User: How does a small helical protein grip a surface crowded with methionines, whose flexible, greasy side chains offer little hydrogen bonding? The target is the copper chaperone PCu(A)C from an unclassified Lysobacter, and the binder is a 63-residue minibinder.

Target sequence: MKTLAFFLGALVLPMMGCAQSKPAICAPQFTQATVRVMPVEMPMQAAYVTIHNPCKQVIEITSASSSGWADVSLHSTQIVNGVSKMRAMPVLTIAPGATVQMHSGGTHIMLMSPTRKVRAGDRTELTFTLRDGRTLRVPFAVKPI

Starting binder: GEEETEEEAREELGNFFMRFEEFYADNGSNPDEDEEEFEELLRKFIKKLREYLRARRRRRRRQ

Reply: It has to fit those side chains while accommodating the polar groups among them. Here the binder's first helix lies across the target's strands and loops, and its second helix meets target Met42 and Pro43. Every structure and effect discussed here is predicted, with no measurement behind it.

User: What happens to affinity when M18N and F45W are introduced into the binder?

Reply: Predicted affinity falls, so the starting design remains the running best. Binder Met18, on the first helix, rests against target Ala46, His108 and Met110, while binder Phe45, on the second, touches target Met42. The mutant has no reliable pose. Asparagine may be too short and polar, or tryptophan too bulky.

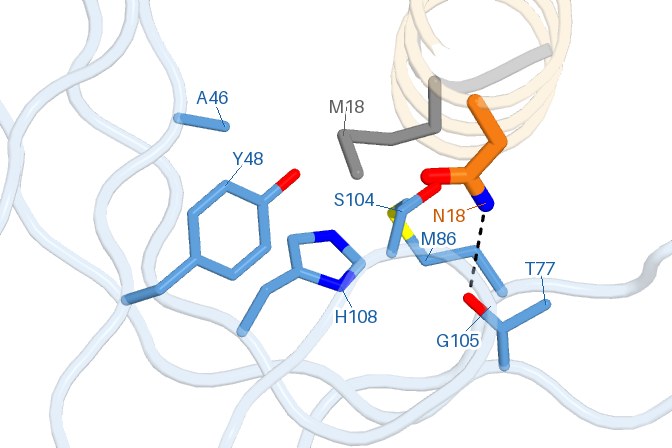
M18N near target Ala46, Met86 and His108, with the old side chain gray, the new one orange and target residues blue. Here and below, any dashes link polar atoms that lie close in one sampled model; the description keeps to bonds found in a majority of the models.

User: Weaker or stronger: the binder with E21K and E22R?

Reply: Much weaker, by prediction. Binder Glu21 lies against target Met38, Tyr48 and Ile145 and hydrogen-bonds to the tyrosine, while binder Glu22 only grazes the target. No convincing complex emerges. Reversing two charges near target Arg36 could cause repulsion.

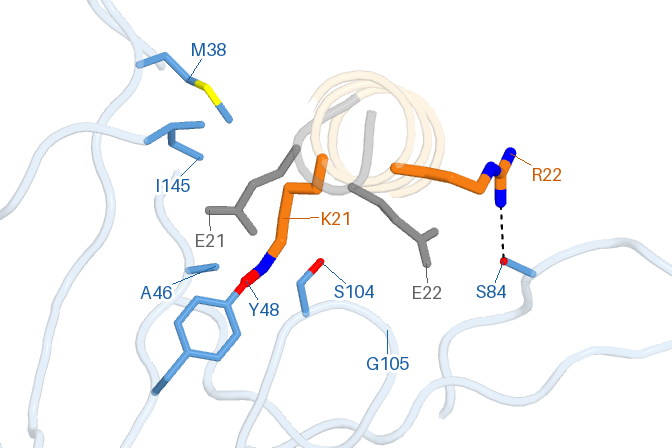
E21K and E22R near target Met38, Tyr48, Ser104 and Ile145.

User: What would you expect from R10K with L49A?

Reply: Expect roughly unchanged binding, and the running best stays. Binder Lys10 keeps arginine's contact with target Met112, adding a salt bridge to target Asp71 and a hydrogen bond to target Ser73. Binder Ala49 still touches target Pro43. However, binder Phe17 and Met18 lose target Met110, which may offset the gains.

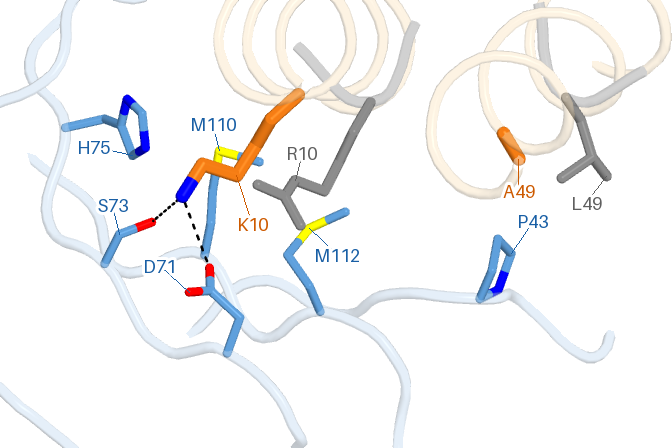
R10K and L49A with target Pro43, Asp71, Ser73 and Met112.

User: With R10M and E21R, does the binder become less sticky toward the target?

Reply: Yes, it is predicted to be less sticky, and its placement is uncertain. Methionine removes the binder's positive charge beside target Met112 and Asp71. Position 21 again turns positive near target Arg36, a plausible cost shared with the E21K mutant.

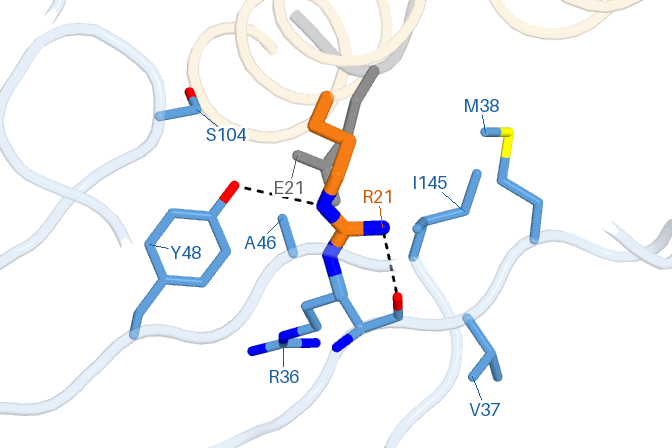
E21R near target Arg36, Met38, Tyr48 and Ile145.

User: Is F17K with F45Y likely to strengthen binding?

Reply: No, it probably weakens it greatly. Binder Phe17 sits at the heart of the interface, against target Met38, Met42, Met44, Gln45 and Met110. No dependable pose remains. Burying lysine's charge among methionines should be costly, though the hydroxyl added at binder position 45 could contribute.

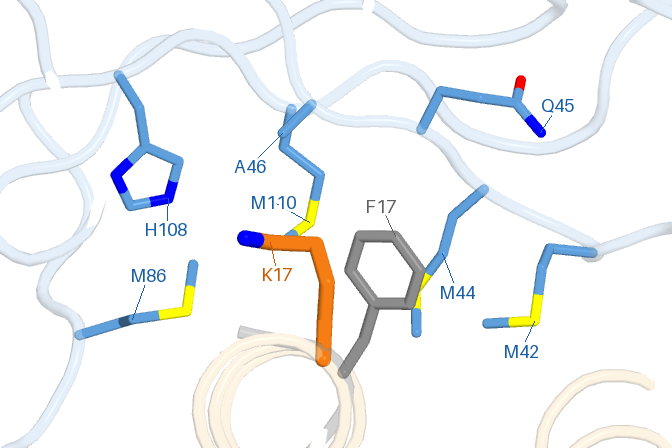
F17K among target Met42, Met44, Gln45 and Met110.

User: How does affinity respond to F17V and A25Y?

Reply: Computed affinity falls sharply, and the binder finds no settled position. Valine is nonpolar but probably too small to span the methionines that binder Phe17 reaches. Tyrosine also adds considerable bulk where binder Ala25 just brushes target Ser104, so either could be responsible.

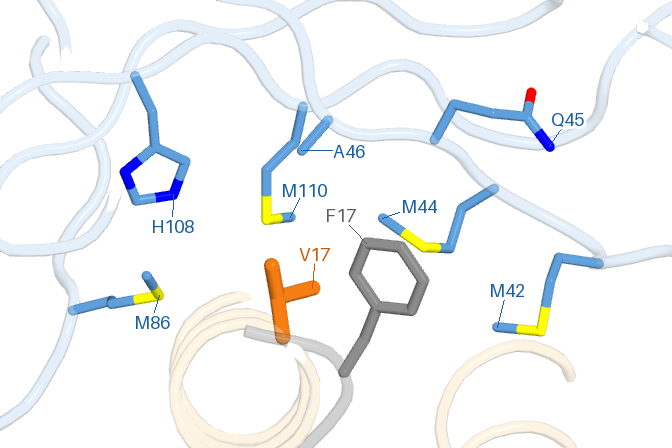
F17V with target Met42, Met44, Ala46 and Met110.

User: Stronger or weaker with G14V and E21F?

Reply: Stronger in the model, and this mutant becomes the running best. Binder Gly14 hardly reaches the target, whereas valine nestles against target His75 and Met110, apparently filling a gap. Binder Phe21 gives up the hydrogen bond to target Tyr48 and lies against target Arg36, Ala46 and Ile145; a flat ring suits both arginine's face and nonpolar neighbors. Binder Glu22 gains a hydrogen bond to target Gly105's backbone, while binder Phe17 loses target Met38. The credit belongs to the pair.

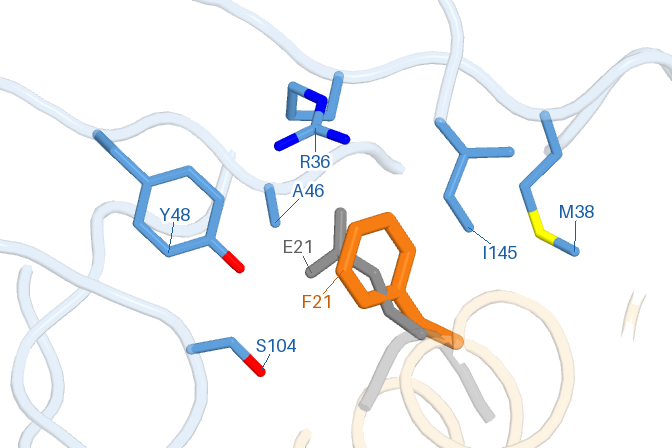
E21F with target Arg36, Ala46, Tyr48 and Ile145.

User: What should I expect if E11R and L49M are applied to that design?

Reply: Expect weaker binding, likely. Binder Glu11 hydrogen-bonds to target His75, and binder Leu49 touches target Pro43. The mutant cannot be placed with confidence. Arginine might be repelled by nearby target Arg87, but methionine's part is unresolved.

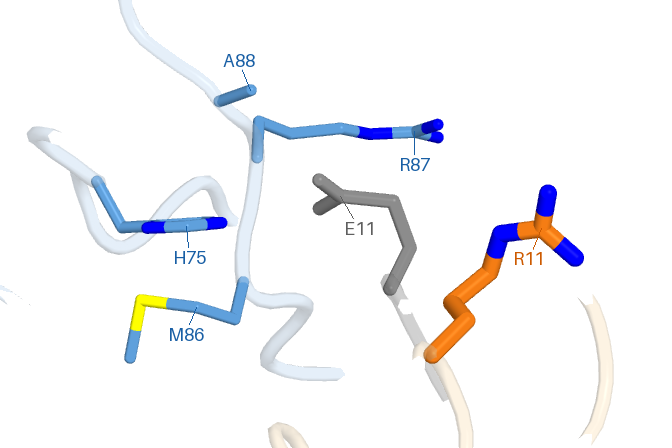
E11R near target His75, Met86, Arg87 and Ala88.

User: Do L13G and M18Y make the binder less sticky?

Reply: Yes, far less sticky in the prediction, with no trustworthy pose. Glycine removes the binder side chain that covers target Met44, and it tends to loosen helices. A rigid tyrosine may fit poorly where flexible binder Met18 settles among target Ala46, Met86, His108 and Met110.

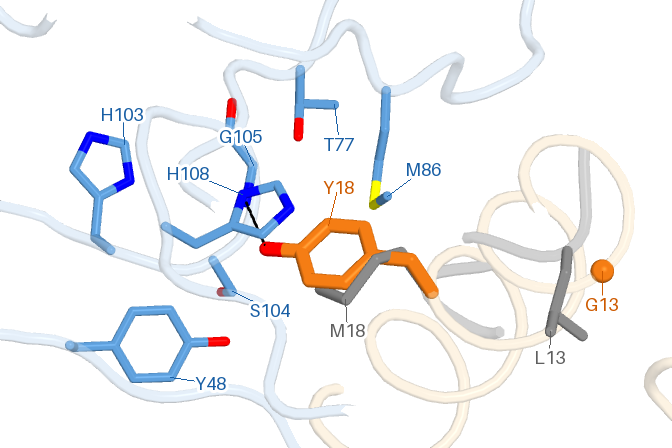
M18Y and L13G, with target Tyr48, Met86 and His108 drawn.

User: Are R10K and F45H likely to strengthen binding?

Reply: No, they probably weaken it. Binder Lys10 keeps the salt bridge to target Asp71 that arginine makes in the running best, and adds a hydrogen bond to target Ser73. Binder His45, though, loses phenylalanine's hold on target Met42, Pro43 and Met44. That points to the smaller, more polar ring as the likelier cost.

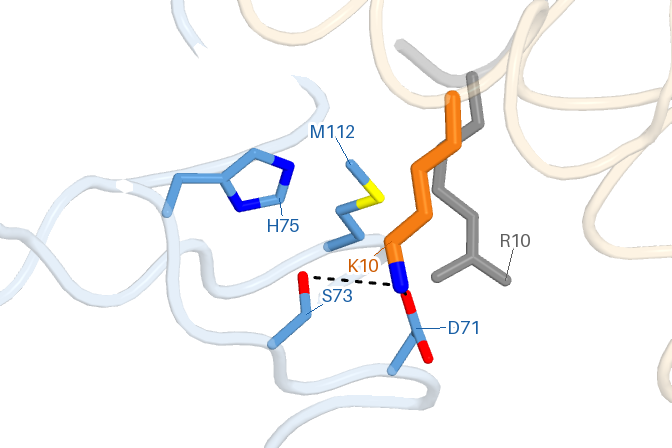
R10K with target Asp71, Ser73, His75 and Met112.

User: What happens to affinity with A25L and Y52Q?

Reply: Predicted affinity falls. In the running best, binder Ala25 touches target Ile145, and binder Tyr52, on the second helix, leans on target Met112. The mutant's pose is unreliable. Leucine may crowd a tight spot, or glutamine may be a poor substitute for a ring against methionine.

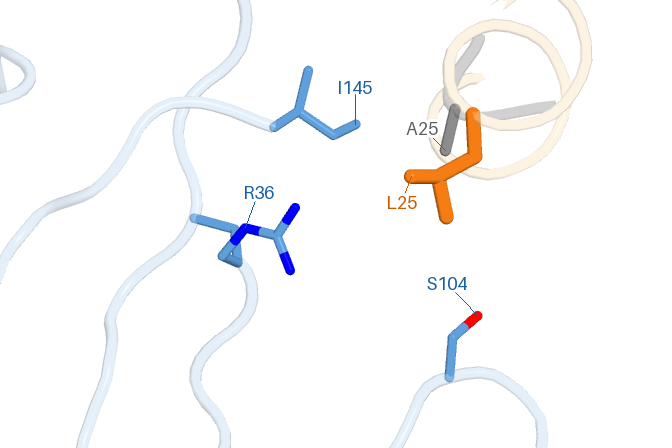
A25L near target Arg36, Ser104 and Ile145.

User: Weaker or stronger: E11L with Y24V?

Reply: Stronger, as computed, so both replacements carry forward in a new running best. Binder Leu11 gives up the hydrogen bond to target His75 and only skims target His75, Met86 and Ala88. Binder Val24 keeps target Met38 and Ile145 but loses Pro39, and binder Asn15 loses a hydrogen bond to target Met86's backbone. These contacts do not explain the gain.

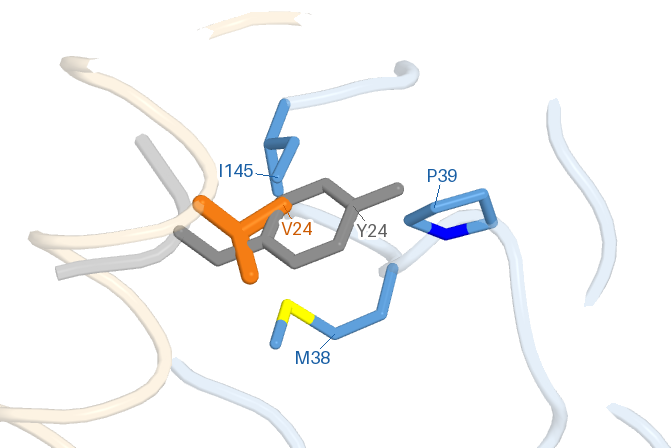
Y24V with target Met38, Pro39 and Ile145.

User: What would you expect from F20W and Y52V?

Reply: Expect much weaker binding, probably. Binder Phe20 touches target Met38 and Met42, but tryptophan retains only Met38. Binder Val52 no longer reaches target Met112, although binder Leu49 now does. Among other shifts, binder Leu13 loses target Met44 and binder Met18 loses target Ala46, suggesting a poorer overall fit.

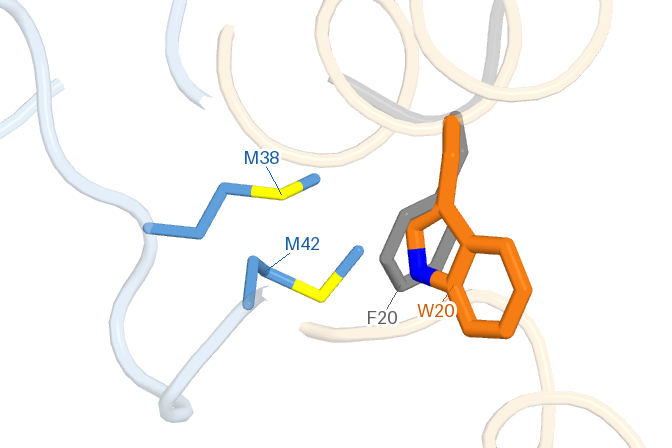
F20W beside target Met38 and Met42.

User: With F45N and L49Q, does the binder become less sticky?

Reply: Yes, the model makes it far less sticky. Binder Gln49 keeps target Pro43, hydrogen-bonds to its backbone and reaches target Met112. But binder Asn45 loses the target's Met42, Pro43 and Met44, and binder Leu13 also slips off target Met44. A new hydrogen bond apparently cannot repay that much lost nonpolar contact.

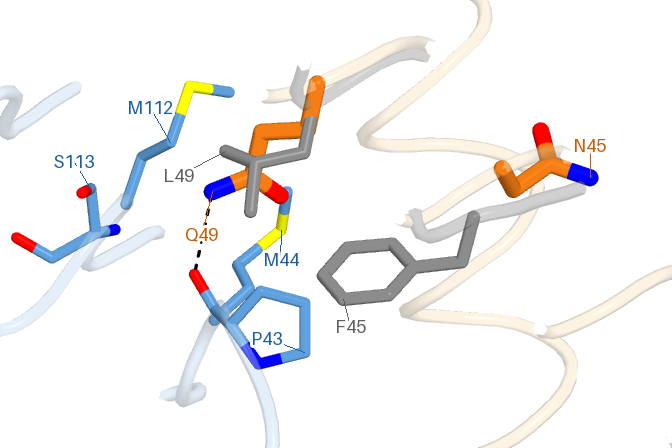
L49Q and F45N near target Pro43, Met44 and Met112, with the old binder laid onto the new pose.

User: Is L11S with F17I likely to strengthen binding?

Reply: No, it probably weakens it severely, leaving no credible pose. Binder Leu11 makes only glancing contact, so suspicion falls mainly on the loss of binder Phe17. Isoleucine, like valine, branches near the backbone and lacks a broad face for the target's methionines. Serine could also destabilize the helix.

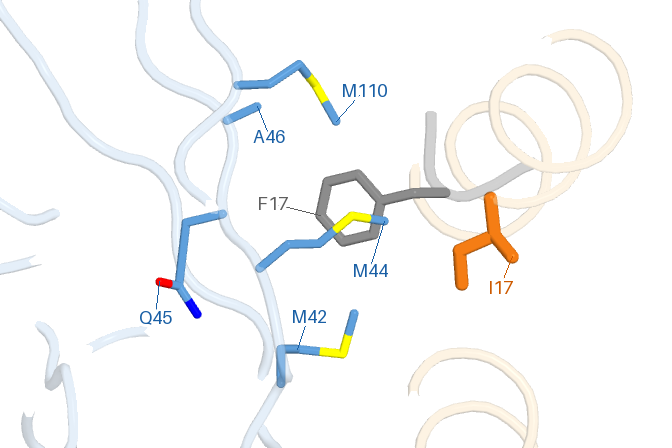
F17I among target Met42, Met44, Gln45 and Met110.

User: What do F20M and L49F do to affinity?

Reply: Predicted affinity holds about steady, so the running best stays. Binder Met20 still touches target Met38 and Met42, and binder Phe49 still meets target Pro43. Nearby contacts are traded, with target Met38 passing from binder Phe21 to Phe17. Both positions seem to accept some variety in nonpolar shape.

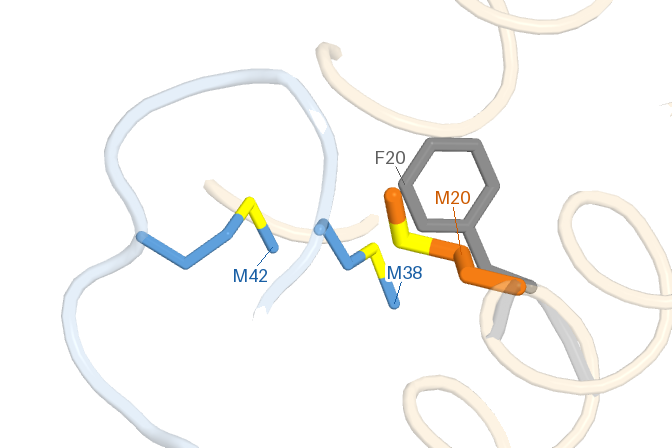
F20M beside target Met38 and Met42.

User: Weaker or stronger: the binder with R10K and K48R?

Reply: Stronger, according to the prediction, making this the running best. Binder Lys10 keeps the salt bridge to target Asp71 and the contact with target Met112, but lacks the hydrogen bond to target Ser73 that arginine now makes. Binder position 48 has no lasting target contact with either side chain. Binder Phe17 regains target Met38, while binder Met18 loses target Ala46. The contacts offer no clear explanation, and R10K's mixed outcomes with other partners argue against crediting it alone.

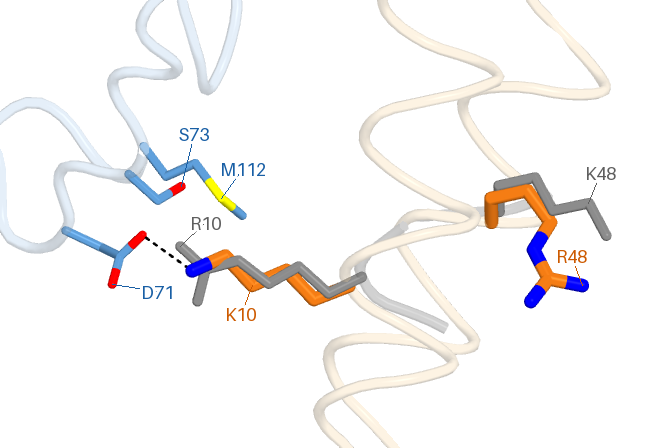
R10K and K48R, with target Asp71, Ser73 and Met112 drawn.

User: Which design is best overall?

Reply: The one carrying R10K, E11L, G14V, E21F, Y24V and K48R. It is predicted to bind far better than the starting design, with a confidently modelled interface.

Its sequence is: GEEETEEEAKLELVNFFMRFFEFVADNGSNPDEDEEEFEELLRKFIKRLREYLRARRRRRRRQ

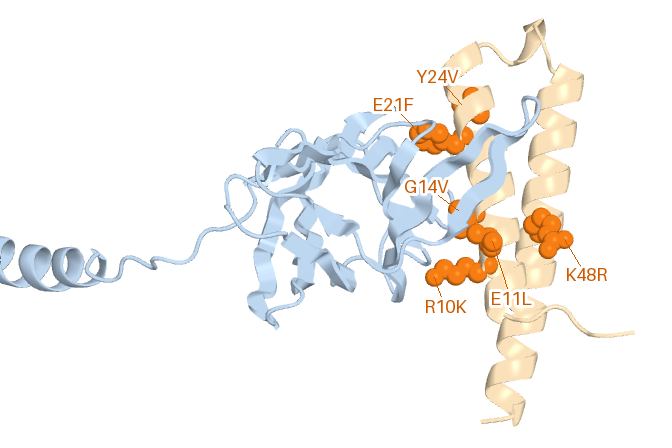
The whole final complex, with the target pale blue, the binder pale orange and side chains that differ from the start as orange spheres.

User: So what does this target want from a binder?

Reply: The predictions favor a broad nonpolar face, though paired replacements make each position's role an inference. At its center, binder Phe17 meets target Met38, Met42, Met44 and Met110, and binder Phe45 covers target Met42, Pro43 and Met44. Every mutant that replaces either ring fares worse.

Around them, the models favor binder Leu13 against target Met44, Val14 against target His75 and Met110, and a flexible Met18 beside target Met86 and His108. They also favor binder Phe21 between target Arg36 and Ile145, compact side chains at binder positions 24 and 25, and binder Tyr52 on target Met112. At the rim, a positive residue at binder position 10 pairs with target Asp71, and leucine is accommodated at binder position 11. Binder positions 20 and 49 allow some nonpolar variety.

The predictions argue against positive charge at binder positions 11, 17 and 21, against shrinking the side chains that cover the target's methionines, and against oversized rings at binder positions 18 and 20. Above all, they disfavor giving up central nonpolar contact for a hydrogen bond at the edge.